Scientist: The target is a putative response regulator, CheY, from Deinococcus deserti.

Target sequence: MSIPQHYLLIDDSPTDQLLAQEAFAQLQPRSTLTCVSSGREALELLESGFSLPDVILLDINMPEMNGLQLLKLLKDQMPLKAIPVVMLSISGAEDDIQQAYRLHASSYLVKSKGFDAFLEQVKSFLRYWQANQVVGASAGR

Starting minibinder sequence: MSKEEELLERDREEFAKQFEENFDYFLEDLEDLIEELDISNPEDREMIENYAEFDFAFFGVDPKKYEKEYKELFEKAEKQ

All structures and binding effects discussed here are computed, and none is measured.

What does L37F do in the binder's loop?

Colleague: Computed binding goes down. Leu37 packs against the target's Met78, and phenylalanine keeps that contact while also reaching Ala82. Elsewhere, the binder's Tyr25 loses its hydrogen bond to the target's Gln98. The extra reach brings no net benefit, so the starting design remains the parent, the one on which the next candidate is built.

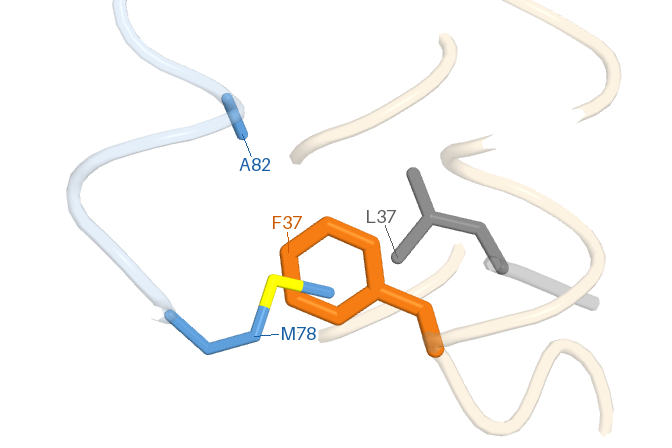
L37F beside the target's Met78 and Ala82, with the old side chain gray, the new one orange and target residues blue. The close-ups each come from a single predicted structure, whose polar contacts are dashed; a bond that most other predictions lack is treated as absent in the text.

Scientist: And N22Q, in the first helix?

Colleague: It gives a poorer predicted binder. Asn22 rests on the target's Tyr101. The longer glutamine adds packing on Ile97 and hydrogen bonds to Tyr101 and the Tyr108 backbone. But the binder shifts, and its Gln18 and Tyr25 lose hydrogen bonds to the target's Tyr101 and Gln98, respectively. The new bonds seem to come at the neighbors' expense.

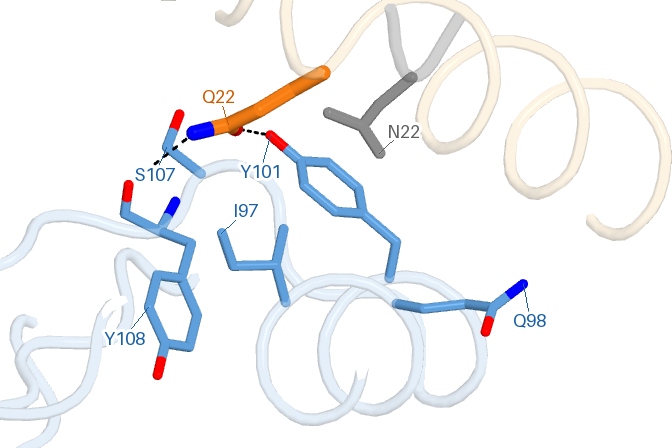
N22Q with the target's Ile97, Tyr101 and Tyr108.

Scientist: How about D32E, further along that helix?

Colleague: That is a predicted gain. Asp32 only grazes the target's Lys81 and His104, whereas glutamate forms a salt bridge with the lysine and a hydrogen bond with the histidine. An extra methylene probably brings the same charge within reach. This candidate becomes the parent.

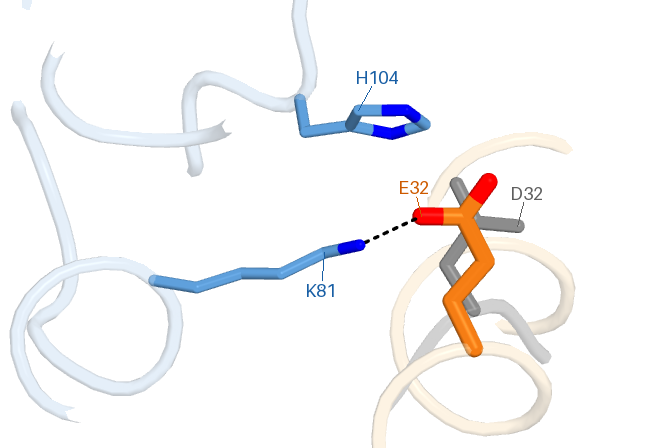
D32E with the target's Lys81 and His104.

Scientist: What happens with D11L, early in the first helix?

Colleague: Computed binding goes down sharply. Asp11 hydrogen-bonds to the target's Ser124, which leucine can only lean against. The binder's Phe15 and Phe58 also lose their packing on the target's Leu109, so the cost may extend to nearby hydrophobic contacts.

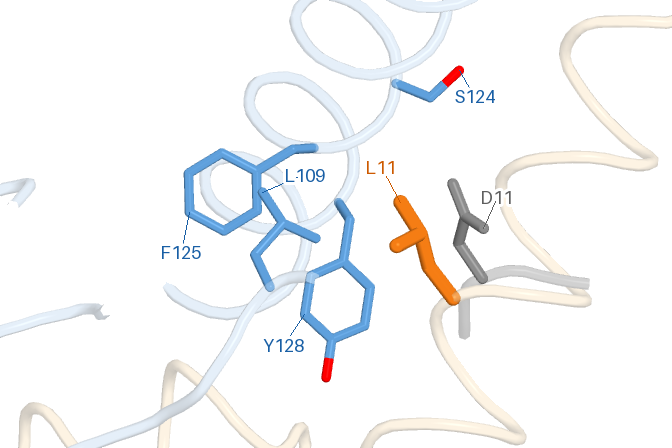
D11L with the target's Leu109, Ser124, Phe125 and Tyr128.

Scientist: In the second helix, what about F54R?

Colleague: The predicted loss is large. Phe54 sits against the target's Val55, Pro84, Val86 and Trp129. With arginine, the binder has no reliable placement, so new contacts can't be described. A charged group is presumably costly on such a nonpolar patch.

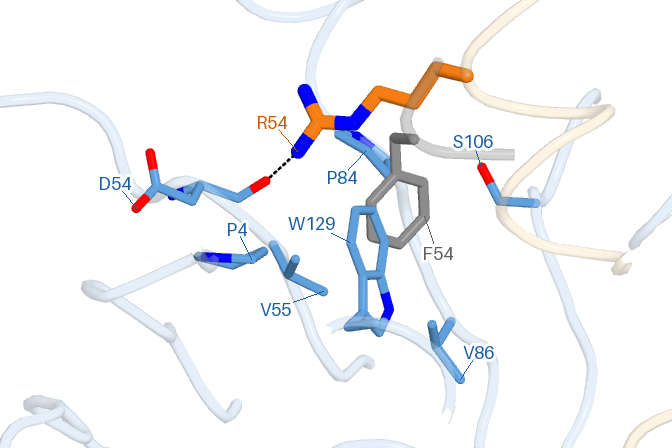
F54R with the target's Val55, Pro84, Val86 and Trp129.

Scientist: How does F59Y fare, later in that helix?

Colleague: This candidate is a poorer predicted binder. Tyrosine keeps phenylalanine's packing on the target's Ser107 and adds hydrogen bonds to Tyr101 and the Ser106 backbone. Meanwhile, the binder's Asp11 loses its bond to the target's Ser124. The local contacts alone don't explain the decline.

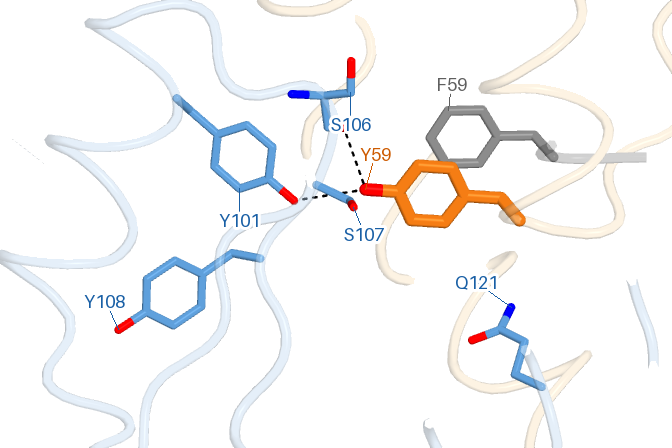
F59Y with the target's Tyr101, Ser106 and Ser107.

Scientist: And next door, F58Q?

Colleague: Computed binding goes down. Phe58 covers the target's Val86, Ser107, Leu109 and Phe125. Glutamine instead hydrogen-bonds to Ser107 and the Ser106 backbone, and the binder moves. Those polar bonds apparently can't replace the ring's broad hydrophobic contact.

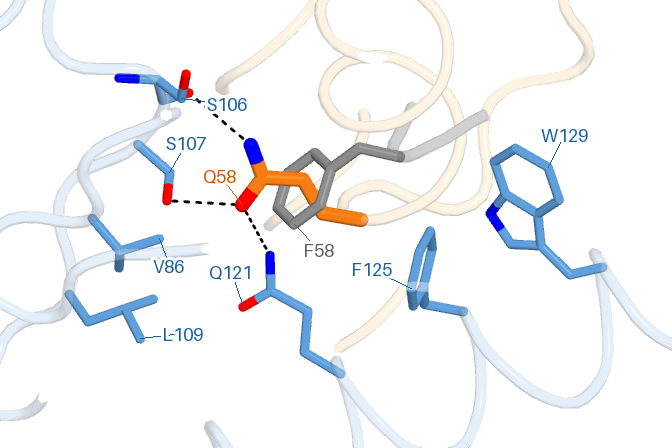
F58Q with the target's Val86, Ser106, Ser107, Leu109 and Phe125.

Scientist: Back in the first helix, what does L33Q do?

Colleague: It brings a predicted loss. Leu33 nestles against the target's Lys81 and Ala82, while glutamine lies against His104 in a shifted complex. The binder's Gln18 also loses its bonds to the target's Tyr101 and Tyr108 backbone. Leucine's nonpolar side chain may help hold the helix in register.

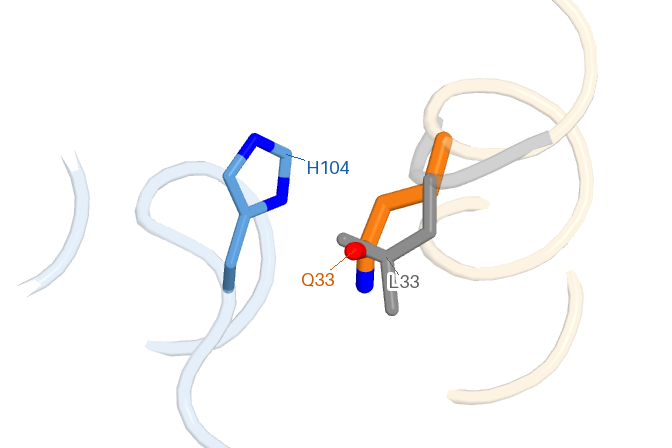
L33Q near the target's His104, with the old binder laid onto the new pose.

Scientist: What about L37Y in the loop?

Colleague: That makes a far poorer predicted binder. Where leucine contacts the target's Met78, tyrosine leaves the whole binding arrangement uncertain. Both aromatic replacements do worse than leucine, suggesting that a smaller aliphatic side chain suits this spot.

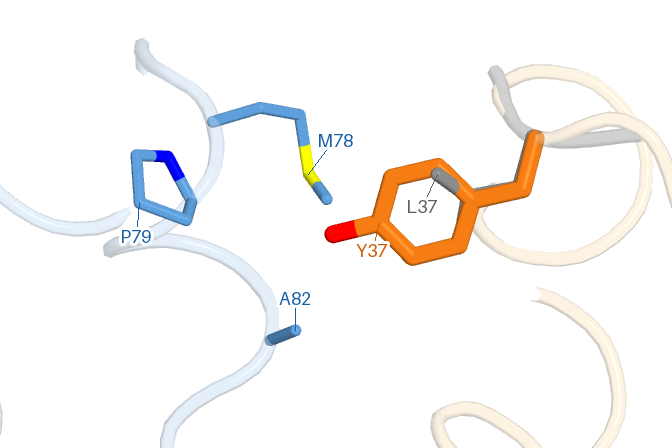
L37Y near the target's Met78, Pro79 and Ala82, with the variant laid onto the earlier design's pose.

Scientist: And F15Y, in the first helix?

Colleague: Computed binding is essentially unchanged. Either ring lies against the target's Leu109 and Tyr128, so the hydroxyl seems tolerated without adding much. The parent keeps phenylalanine.

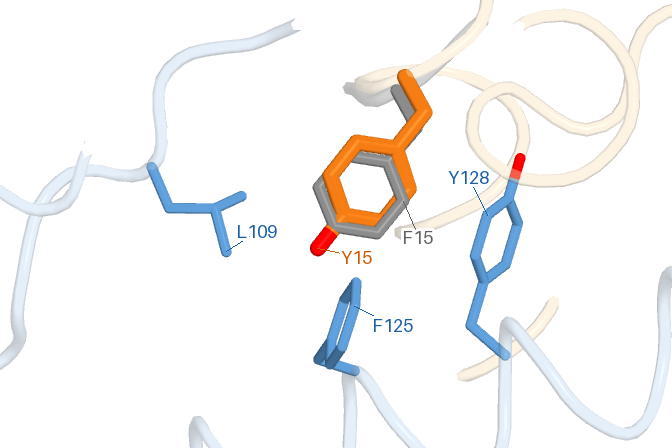
F15Y with the target's Leu109, Phe125 and Tyr128.

Scientist: One turn along, what comes of Q18M?

Colleague: A large predicted loss. Gln18 hydrogen-bonds to the target's Tyr101 and to the backbone of Tyr108, on a strand. Methionine is similar in length but lacks the amide, and it only brushes these residues. Hydrogen bonding is probably what this position supplies.

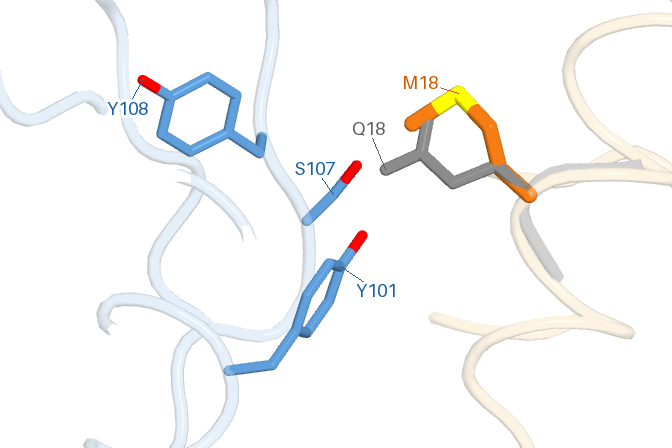
Q18M with the target's Tyr101, Ser107 and Tyr108.

Scientist: How does A57V do in the second helix?

Colleague: Computed binding goes down. Ala57 touches the target's Trp129. Valine gives that up for packing on Asn132 and Gln133, while keeping the backbone hydrogen bond to Asn132. Its branched side chain may fit less well here, and it is also less favorable in a helix.

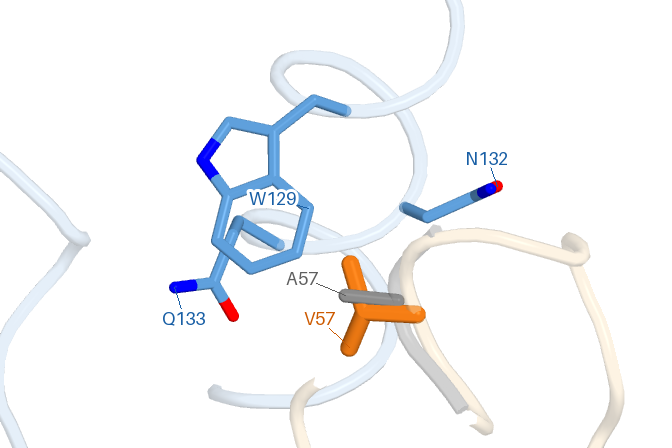
A57V with the target's Trp129, Asn132 and Gln133.

Scientist: And F58T beside it?

Colleague: It is a poorer predicted binder. Threonine still touches the target's Ser107 but lacks the ring's contacts with Val86, Leu109 and Phe125. As with glutamine, the likely cost is lost hydrophobic packing.

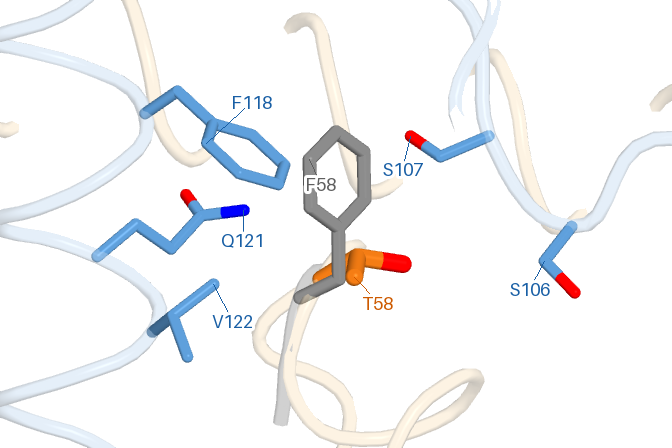
F58T with the target's Ser106, Ser107 and Gln121, the old binder laid onto the new pose.

Scientist: What does L33K do in the first helix?

Colleague: Computed binding goes down steeply. Leucine packs against the target's Lys81 and Ala82, but with lysine no dependable complex emerges. Like glutamine, it puts a polar group at a packing position, and its positive charge may additionally repel the target's Lys81.

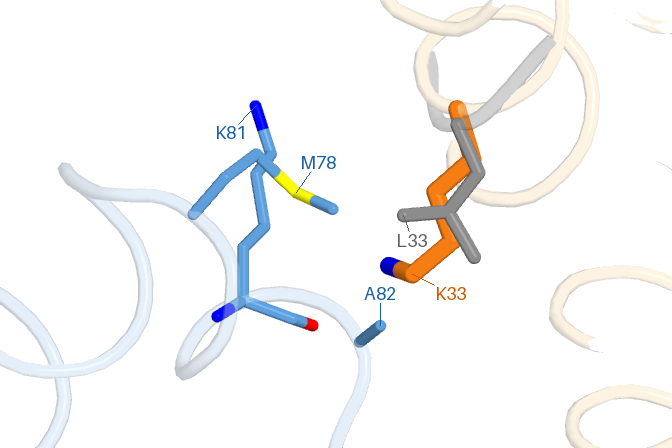
L33K near the target's Met78, Lys81 and Ala82, with the variant laid onto the earlier design's pose.

Scientist: What about D55H in the second helix?

Colleague: This one is a better predicted binder. Asp55 hydrogen-bonds to the target's Ser106, and histidine both bonds to it and packs against it. The binder's Gln18 also gains a bond to the target's Ser107, although its Tyr51 loses one to the target's Ser106. Combining a polar contact with packing plausibly helps. The parent now carries D32E/D55H.

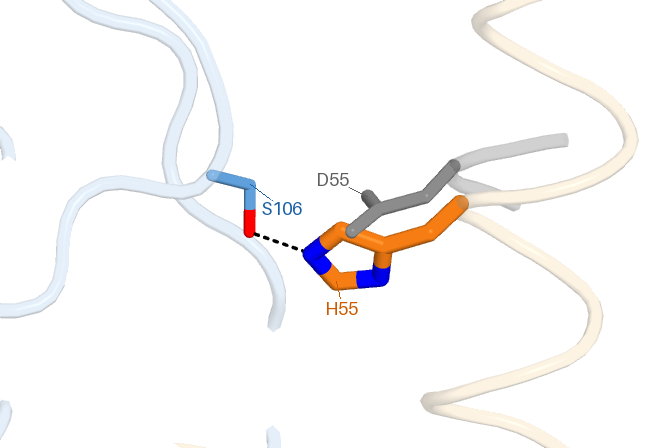
D55H with the target's Ser106.

Scientist: And H55S at that same position?

Colleague: The predicted loss is large. Serine hardly reaches the target's Ser106, losing histidine's hydrogen bond and packing. The binder shifts, and its Gln18 no longer bonds to the target's Ser107. Aspartate and histidine both span this gap, so polarity without reach seems insufficient.

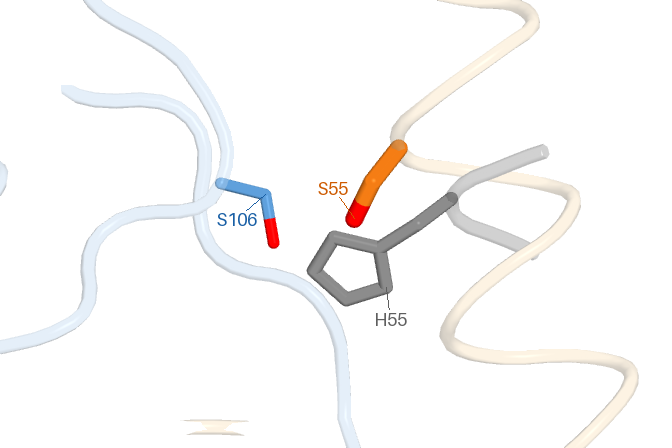
H55S with the target's Ser106.

Scientist: How does the neighboring change F54M fare?

Colleague: Computed binding goes down a long way. Methionine keeps the ring's contacts with the target's Pro84 and Trp129 but trades Val55 for Pro4. The binder's Phe58 also comes off the target's Ser107. Taken with arginine, this suggests the patch needs a broad, rigid ring as well as hydrophobicity.

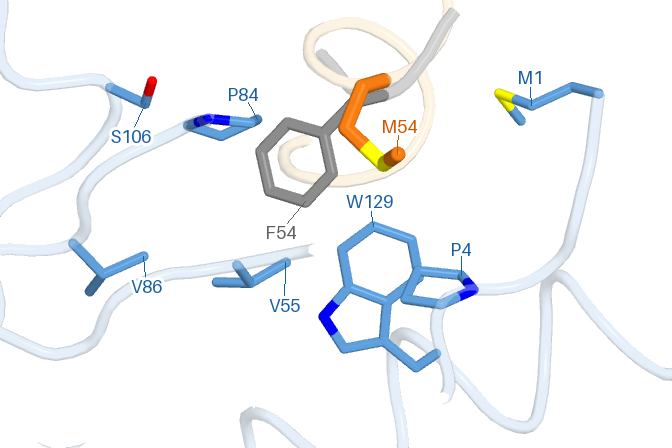
F54M with the target's Pro4, Val55, Pro84 and Trp129.

Scientist: What about Y25N, midway along the first helix?

Colleague: It gives a poorer predicted binder. Tyr25 lies across the target's Tyr101 and Arg102 and hydrogen-bonds to Gln98. Asparagine instead bonds to the Tyr101 backbone and touches His104. The small amide probably can't make up for the ring's contact with this target helix.

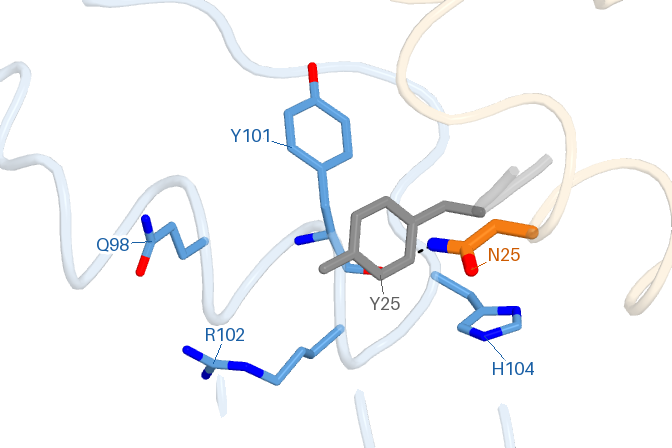
Y25N with the target's Gln98, Tyr101, Arg102 and His104.

Scientist: And F59H, in the second helix?

Colleague: Computed binding goes up. Phe59 packs against the target's Ser107, while histidine hydrogen-bonds to it. The binder resettles: its Glu14 gains a salt bridge with the target's Lys113, its Phe54 regains the target's Val86, and its Phe15 swaps the target's Tyr128 for Gln121. Its Asp11 loses the bond to the target's Ser124. Tyrosine also offered hydrogen bonds here, so the benefit may lie in histidine's compact shape or the repositioning. This change is kept.

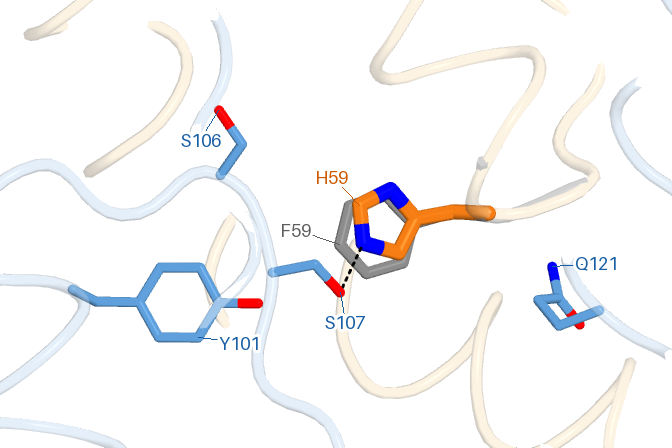
F59H with the target's Tyr101, Ser106, Ser107 and Gln121, the old binder laid onto the new pose.

Scientist: Which design comes out best overall?

Colleague: The one carrying D32E/D55H/F59H. It is a far better predicted binder than the start, and its interface is modelled with confidence.

Final sequence: MSKEEELLERDREEFAKQFEENFDYFLEDLEELIEELDISNPEDREMIENYAEFHFAFHGVDPKKYEKEYKELFEKAEKQ

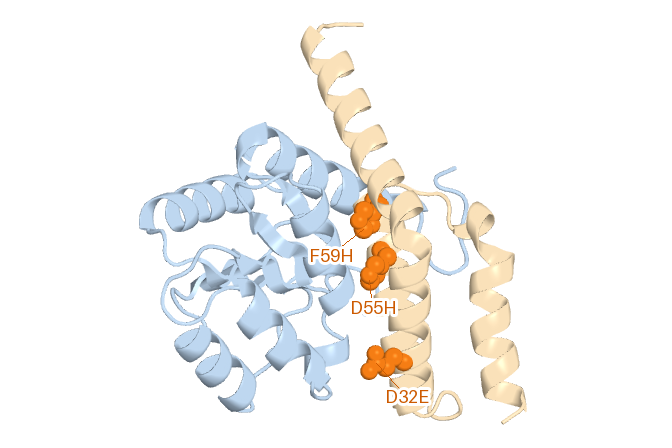
The final complex, with the target pale blue, the binder pale orange and the side chains that differ from the start as orange spheres.

Scientist: So what does this target want from a binder?

Colleague: The predictions favor hydrophobic anchors with polar groups of the right reach around them. On the binder's second helix, Phe54 and Phe58 cover the target's nonpolar surface around Val55, Pro84 and Val86, with a small Ala57 between them. Histidines at binder positions 55 and 59 hydrogen-bond to the target's Ser106 and Ser107.

On the first helix, the predictions favor an aromatic ring at 15 against the target's Leu109, and Gln18 to bond with the target's Tyr101 and Tyr108 backbone. The binder's Asn22 and Tyr25 lie against that same Tyr101. Glutamate at 32 reaches the target's Lys81, and leucines at 33 and 37 suit the target's Ala82 and Met78. Aspartate is preferred to leucine at 11, though its hydrogen bond is absent from the final complex.

The predictions argue against polar or charged replacements at binder positions 33, 54 and 58, methionine at 18 or 54, aromatic rings at 37, and short side chains at 25 or 55. Extra hydrogen bonds alone don't assure a predicted gain, especially when established contacts are lost along the way.